Nanobody variants against the toxin HigB-2

The target was HigB-2, a bacterial toxin from a toxin–antitoxin system. The site lay across an N-terminal helical segment, a short strand, the loops near it and the C-terminal helix.

Target sequence: MEFVRFPAFEKSAAGLLSEVDILDLEMHLAVYPHAGDLIPGGRGLRKLRRPAKGRGKRGGARVIYYHVNAQHLILHIVAYAKNEQEDLDRRQLQILAQLVKTEFP

Starting nanobody (VHH): EVQLVESGGGLVQAGGSLRLSCAASGSTFNIFDERWYRQAPGKQRELVASILVGGITDYVDSVKGRFTISRDNAENTLYLQMNSLKPEDTAVYYCWDRPNDGDGRTYWGQGTQVTVSS

This is the structural model for those sequences.
């Protein structure tokens, strides 16, 4: 399993997920690539809740990712704190889906 | 409660540049979704640009390559750099913010006038 961290993921994860948190996430997804829920209307985008233990933050983080089955590849797209908006709206999902399509057509 | 104040509007000749600022005051913790809208006389308010968590930007086609949305997290200020301005860019520009505070609230500024003369 290969992992790509999008620039938006690196920026949004800074101060939210430590490198240890991200490595734990990657180890988990290497075994369970479909552990995250498919987002309705997300065109294959998945959301997964993770502990953010390296920050000491209660409630953890939500990670948006995409699994490219044919290439054994996981794209880390963005992360945000779990006490934020619970669901992405339609416009936000379209922007993220287009970003994936642009980088991995 | 969050209060948004736009500034940087004015009169400029076609081909000129302006930088709009939107200073947020009140309690904000993280940026999730911030936008610039504009409303020309007699027209509906339209989206111009947005910036999402992680710095992901999006633009309406008519401003791509000319306008740049950005944010200064330390100053809690949203910017719109407008280059190669055209008379059709004449409008009141509004900032819009949905802070990541769990309440789902959205906030509008009162707007700043941009006038581009030919």
């Amino acid at each position: 399993m290969e992992f790509v961290r999008f620039p938006a993921f690196e920026k949004s994860a800074a101060g939210l997920l430590s490198e240890v948190d991200i490595l734990d996430l990657e180890m988990h997804l290497a075994v369970y690539p479909h552990a995250g829920d498919l987002i309705p209307g997300g065109r294959g985008l998945r959301k997964l809740r993770r502990p953010a233990k390296g920050r000491g933050k209660r409630g953890g983080a939500r990670v948006i990712y995409y699994h490219v089955n044919a290439q054994h590849l996981i794209l880390h797209i963005v992360a945000y704190a779990k006490n934020e908006q619970e669901d992405l709206d339609r416009r936000q999902l379209q922007i993220l889906a287009q970003l994936v399509k642009t980088e991995f057509p | 409660e969050v209060q948004l104040v736009e500034s940087g509007g004015g009169l400029v000749q076609a081909g000129g540049s302006l930088r709009l600022s939107c200073a947020a005051s009140g309690s904000t913790f993280n940026i999730f979704d911030e936008r610039w809208y504009r409303q020309a006389p007699g027209k509906q308010r339209e989206l111009v640009a947005s910036i999402l968590v992680g710095g992901i930007t999006d633009y309406v086609d008519s401003v791509k390559g000319r306008f740049t949305i950005s944010r200064d997290n330390a100053e809690n200020t949203l910017y719109l750099q407008m280059n190669s301005l055209k008379p059709e860019d004449t409008a009141v520009y509004y900032c819009w913010d949905r802070p990541n505070d769990g309440d789902g609230r959205t906030y509008w500024g009162q707007g700043t006038q941009v006038t581009v003369s030919s």

All structures and binding outcomes here were computed, and none was measured. Numbering runs sequentially along each chain, without an antibody scheme, and residues belong to the binder unless marked as the target's. Each variant was compared with the reference, the best design up to that point.

At the start, F32 in CDR1 lay against target Y80 and L88, and D33 hydrogen-bonded to target Q92. In CDR2, L52 and I56 made nonpolar contacts and D58 formed a salt bridge with target R91. R98 in CDR3 paired with target D89.

The first variant combined D101N and R105E in CDR3, where D101 grazed target N83 and R105 had no steady partner. It ranked higher and became the reference. The contacts were essentially unchanged, so they did not explain the gain or assign it to either substitution.

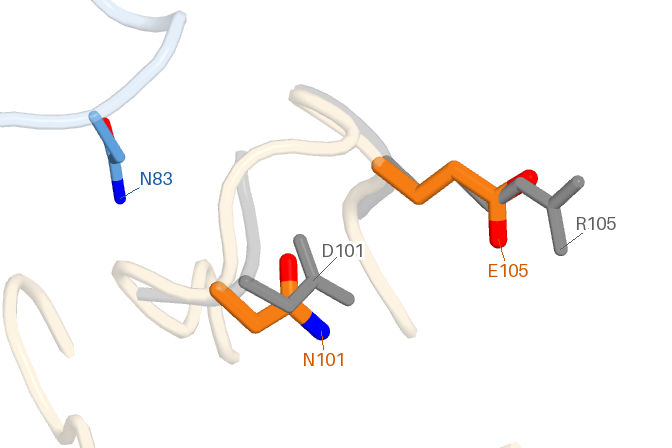
D101N and R105E near target N83, with old side chains gray, new ones orange and target residues blue. Here and below, any dashes link polar atoms that lie close in one sampled model; the description keeps to bonds found in a majority of the models.

G54W in CDR2 came with N101K. G54 had lightly touched target A8, K11 and S12, and N101 target N83. Predicted binding was far weaker, and the variant could not be placed reliably. Tryptophan may have been too bulky so near the helix, though the lysine could also have contributed.

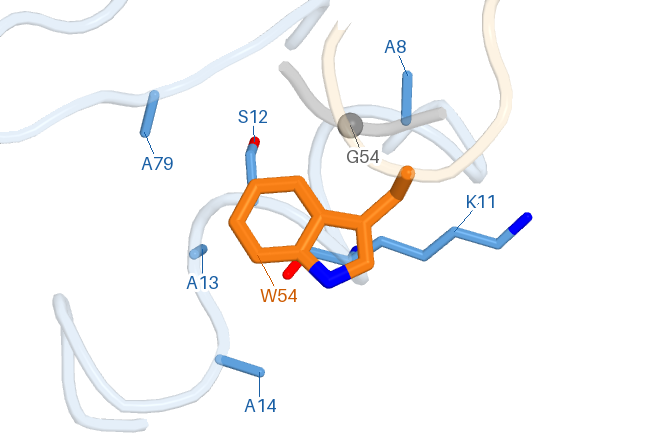
G54W overlaid on the reference pose, by target A8, K11 and S12.

F32G and L52F altered the ring resting on target Y80 and L88 and the leucine against target Q92 and L96. This variant ranked lower. The pose shifted, G32 held no steady contact, and the R98 salt bridge was lost. F52 kept the leucine's partners and added target I95, which perhaps could not make up for the missing ring.

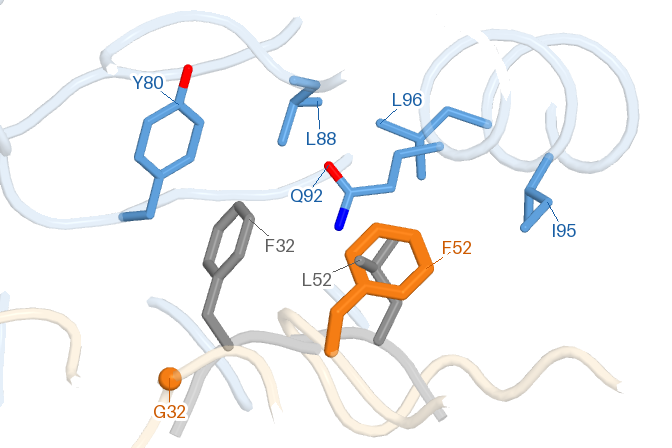
L52F and F32G with target Y80, L88, Q92, I95 and L96.

I56L changed a CDR2 side chain lying against target A8 and L99. The variant was predicted to bind far worse and had no dependable pose. The substitution only moves a methyl branch, and the contacts did not explain so large an effect.

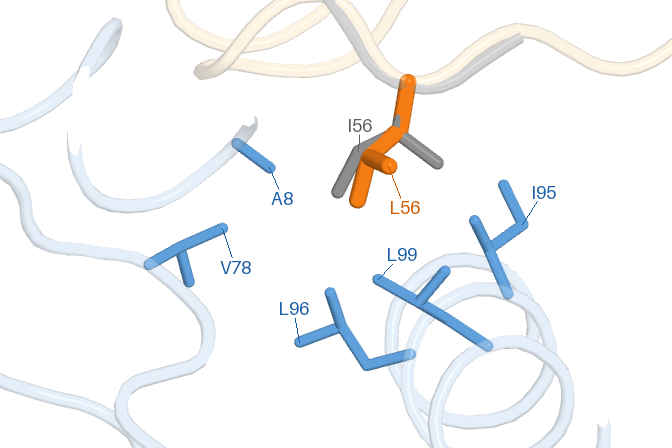
I56L among target A8, V78, I95, L96 and L99.

Next, F32N and L52D put polar groups where the binder met target Y80 and L88, and Q92 and L96. It ranked far lower, with no clear binding position. Burying an amide and a carboxylate against largely nonpolar surface probably cost hydration with little in return.

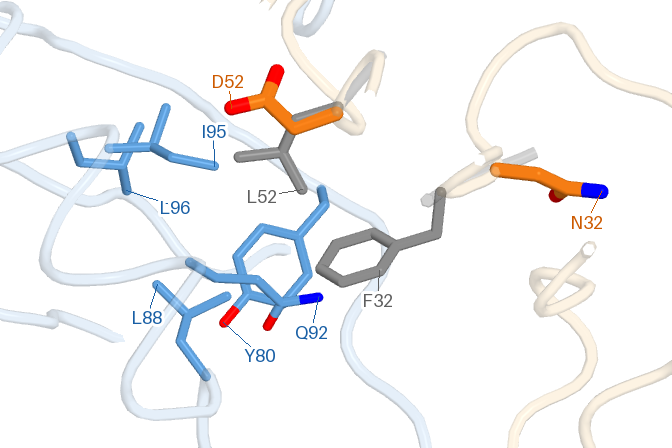
L52D and F32N overlaid on the reference pose, near target Y80, L88, Q92 and L96.

G55L added a side chain at a CDR2 position with no steady target contact. Predicted binding was stronger, and this became the reference. L55 settled against target P7 and K11, whose ring and aliphatic stem likely offered it a nonpolar surface. The pose also shifted: F32 reached target V78, V53 met target A8, and R35 hydrogen-bonded to target Q92. S50 lost its bond to target R91, but like-charge approaches of D33 to target D89 and R35 to target R91 disappeared too.

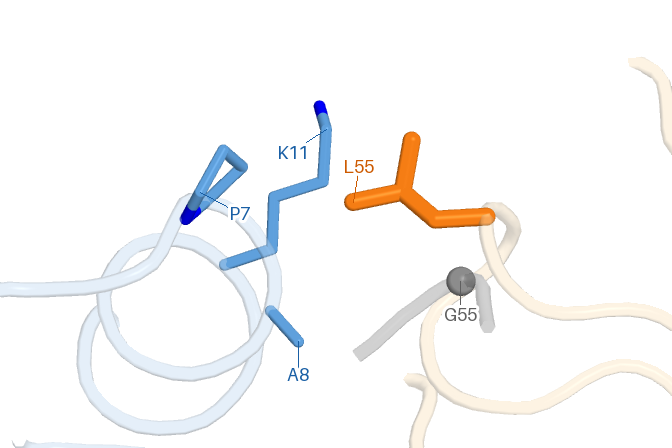
G55L beside target P7, A8 and K11.

D33E and G102E followed. D33 hydrogen-bonded to target Q92, and the G102 backbone in CDR3 to target R55. The pair ranked far lower and gave no trustworthy pose. A longer acid at 33 may have disturbed the fit, but the two effects could not be separated.

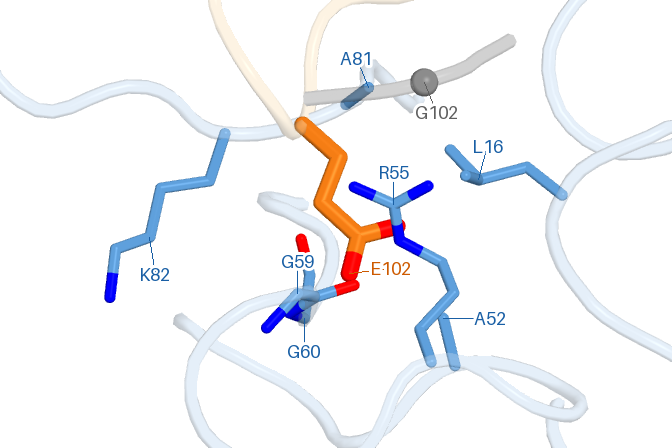
G102E overlaid on the reference pose, near target R55, G59 and K82.

R35G removed the arginine that now formed a salt bridge with target D89 and a hydrogen bond with target Q92. The variant was predicted to bind far worse, with its placement unresolved. Glycine can supply neither interaction, so R35 was probably a polar anchor.

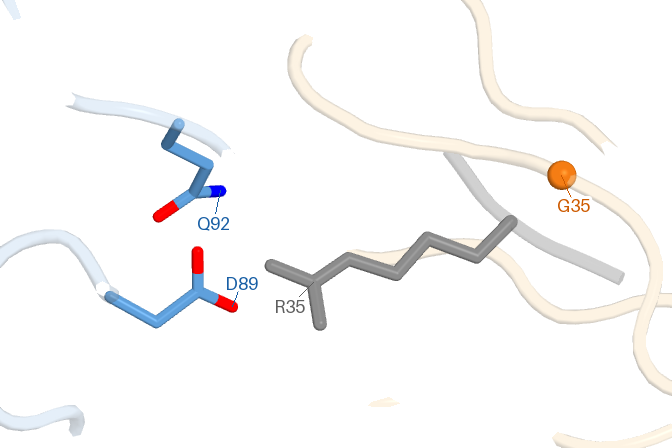
R35G with target D89 and Q92.

I56L was then paired with T106S. I56 by now only brushed target A8, I95, L96 and L99, and T106 in CDR3 had no steady partner. The ranking was about level, and the reference stayed. L56 lay against target I95, and S106 and R98 bonded to target E86, while G102 lost its bond to target R55. These changes may have offset each other.

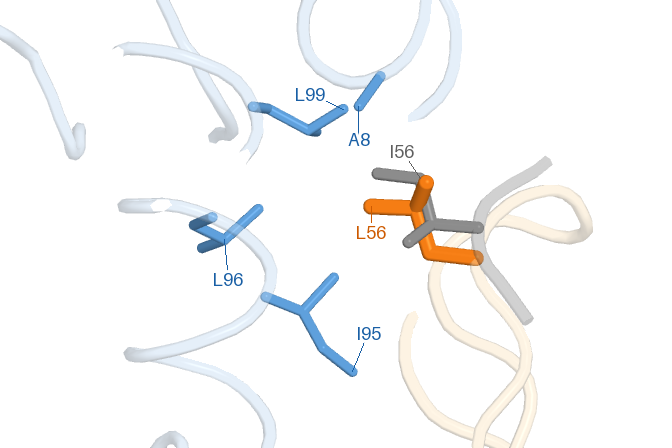
I56L near target A8, I95, L96 and L99.

F32L and G102R replaced the ring against target V78, Y80 and L88 and the glycine bonded to target R55. Predicted binding was weaker. L32 retained only target Y80, while R102 touched target G59 and brought positive charge close to target R55. The bonds from R35 to target Q92 and R98 to target A81 were lost. Reduced nonpolar coverage and charge repulsion were both plausible causes.

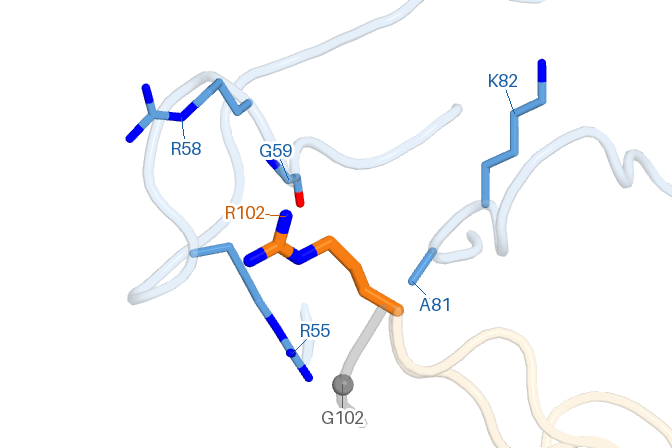
G102R among target R55, R58, G59, A81 and K82.

V53L lengthened the CDR2 residue sitting on target A8 and S12. It ranked far lower. Leucine kept both partners, but L55 lost target P7 and R35 its bond to target Q92. The extra carbon seemingly displaced neighboring contacts in a space that suited valine.

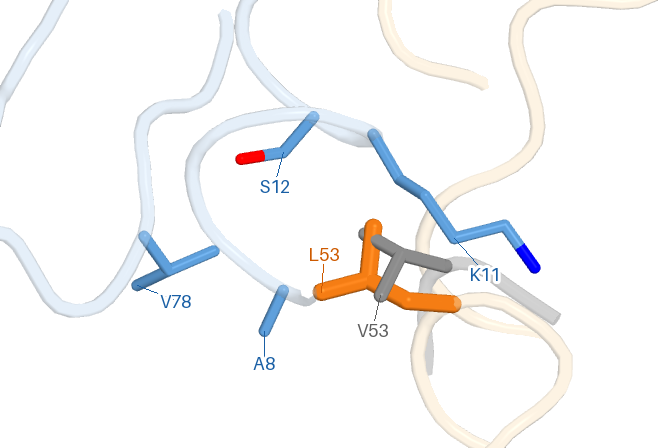
V53L with target A8, K11, S12 and V78.

In CDR3, P99R was combined with G102E. P99 had no steady contact, and G102 had its backbone bond to target R55. The variant was predicted to bind better and became the reference. R99 found no steady partner either. E102 kept the backbone bond and also rested against target R55, to which N101 gained a backbone bond. An acid plausibly suited this basic loop, though no salt bridge appeared and losing the proline may also have helped. The earlier drop with G102E therefore probably depended on D33E or on the surrounding loop.

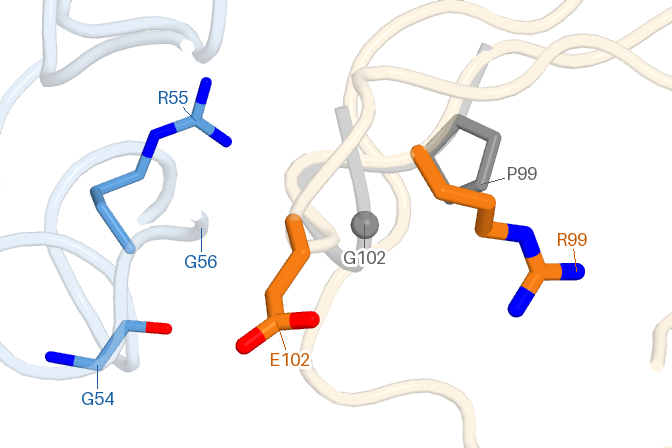
G102E and P99R with target G54, R55 and G56.

L55D put an acid in place of the leucine against target P7 and K11. Predicted binding was far weaker. D55 only skimmed target K11, and N101 and E102 lost their backbone bonds to target R55. The position appeared to need nonpolar contact despite the nearby lysine.

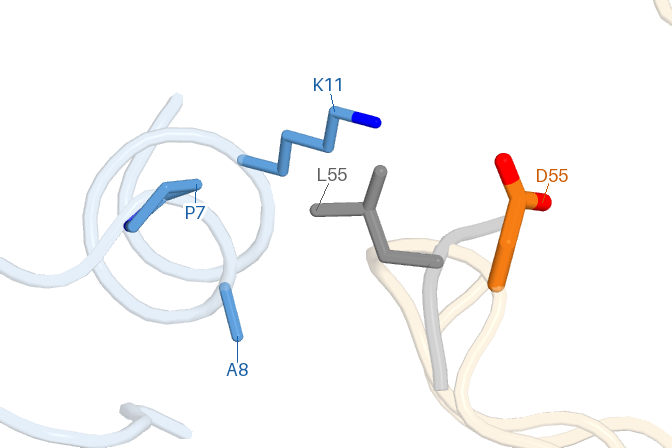
L55D beside target P7, A8 and K11.

I56L was tried alone on this reference, where I56 contacted target L99. The ranking hardly moved, and the substitution was not kept. L56 switched to target I95 and E102 met target K57, while the hydrogen bonds to target R55 and from R35 to target Q92 were lost. Set against its earlier large loss, the effect of leucine here seemed to depend on the rest of the binder.

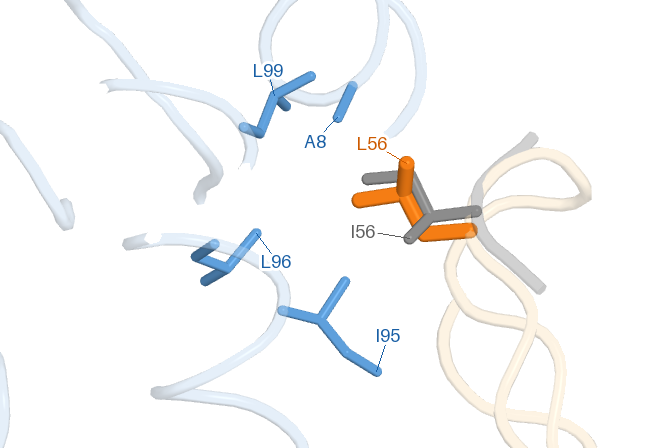
I56L with target A8, I95, L96 and L99.

L55D was combined with T106S, changing the contact with target P7 and K11 and a slight one with target N83. This ranked far lower. D55 formed a salt bridge with target K11 but missed target P7, S106 had no steady partner, and E102 lost its bond to target R55. An exposed ion pair apparently could not replace the leucine's packing.

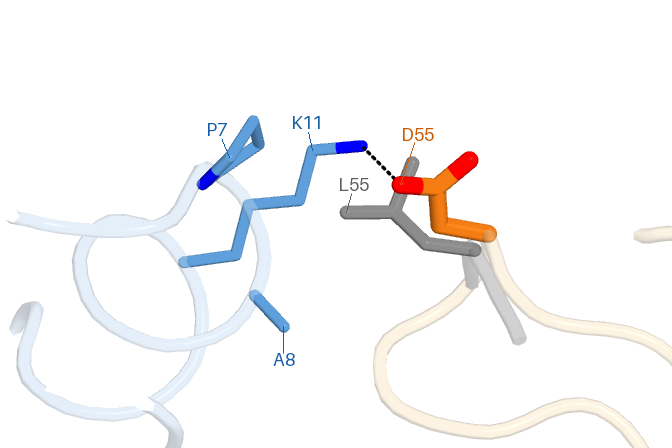
L55D near target P7, A8 and K11.

D33E and I56L changed the residues contacting target Q92 and L99, respectively. The variant was predicted to bind worse. E33 kept its hydrogen bond and added a salt bridge with target R91, and L56 touched target I95 and L99. However, hydrogen bonds were lost from R35 to target Q92, Y59 to target R91 and N101 to target R55. Since I56L alone had been neutral on this reference, the longer acid was the likelier cause, perhaps by rearranging the polar network.

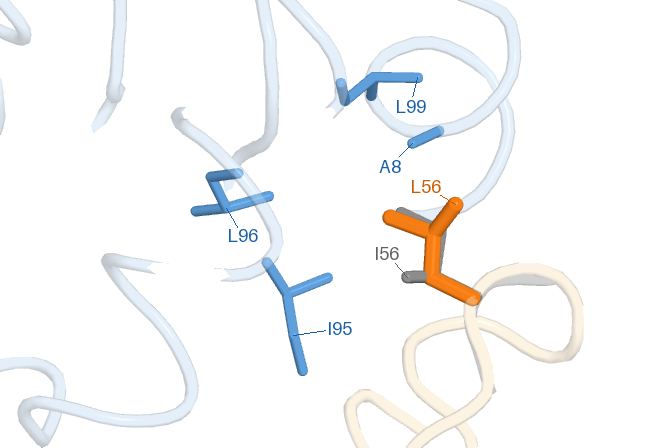
I56L amid target A8, I95, L96 and L99.

L55D and I56L together altered the neighbors touching target P7 and K11, and target L99. The variant ranked lower. D55 again paired with target K11 and L56 moved to target I95. The lost contact with target P7 probably mattered, though it was unclear why the drop was smaller than with L55D alone.

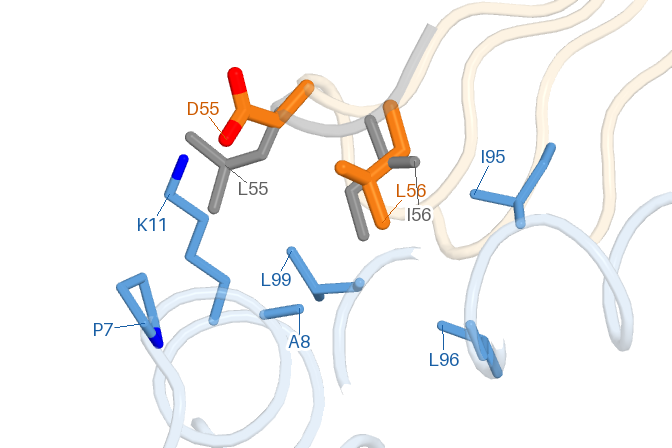
I56L and L55D with target P7, K11, I95 and L99.

The best design carried G55L, P99R, D101N, G102E and R105E. It ranked far higher than the start, and its predicted interface was moderately confident.

Final sequence: EVQLVESGGGLVQAGGSLRLSCAASGSTFNIFDERWYRQAPGKQRELVASILVGLITDYVDSVKGRFTISRDNAENTLYLQMNSLKPEDTAVYYCWDRRNNEDGETYWGQGTQVTVSS

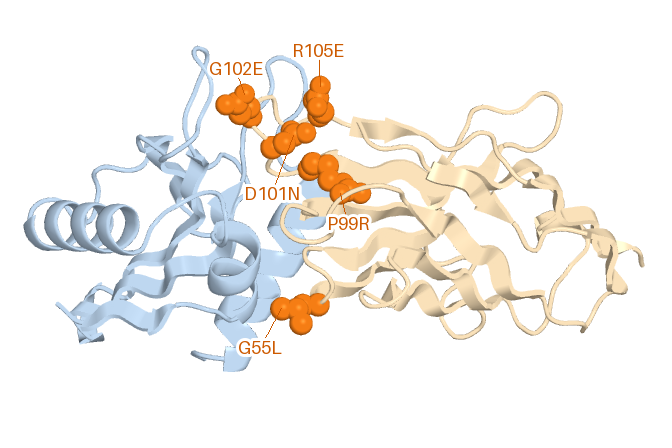
The final complex, with the target pale blue, the binder pale orange and side chains that differ from the start as orange spheres.

For this target, the predictions favored a nonpolar side chain such as leucine at 55 against target P7 and K11, and a compact valine at 53 against target A8 and S12. They also favored retaining the F32 ring over target V78, Y80 and L88, although it was never changed alone. Leucine at 56 offered no gain over isoleucine.

On the polar side, they favored arginine at 35 for target D89 and Q92, and the short aspartate at 33 for target Q92. D58 paired with target R91 but was never varied. CDR3 bonded largely through backbone groups, with R98 and N100 reaching the target's main chain around A81, and N101 and E102 meeting target R55. The predictions argued against an acid at 55, extra bulk at 53 and loss of R35. Less certainly, because these came in pairs, they disfavored tryptophan at 54, polar residues at 32 and 52, and a positive charge at 102.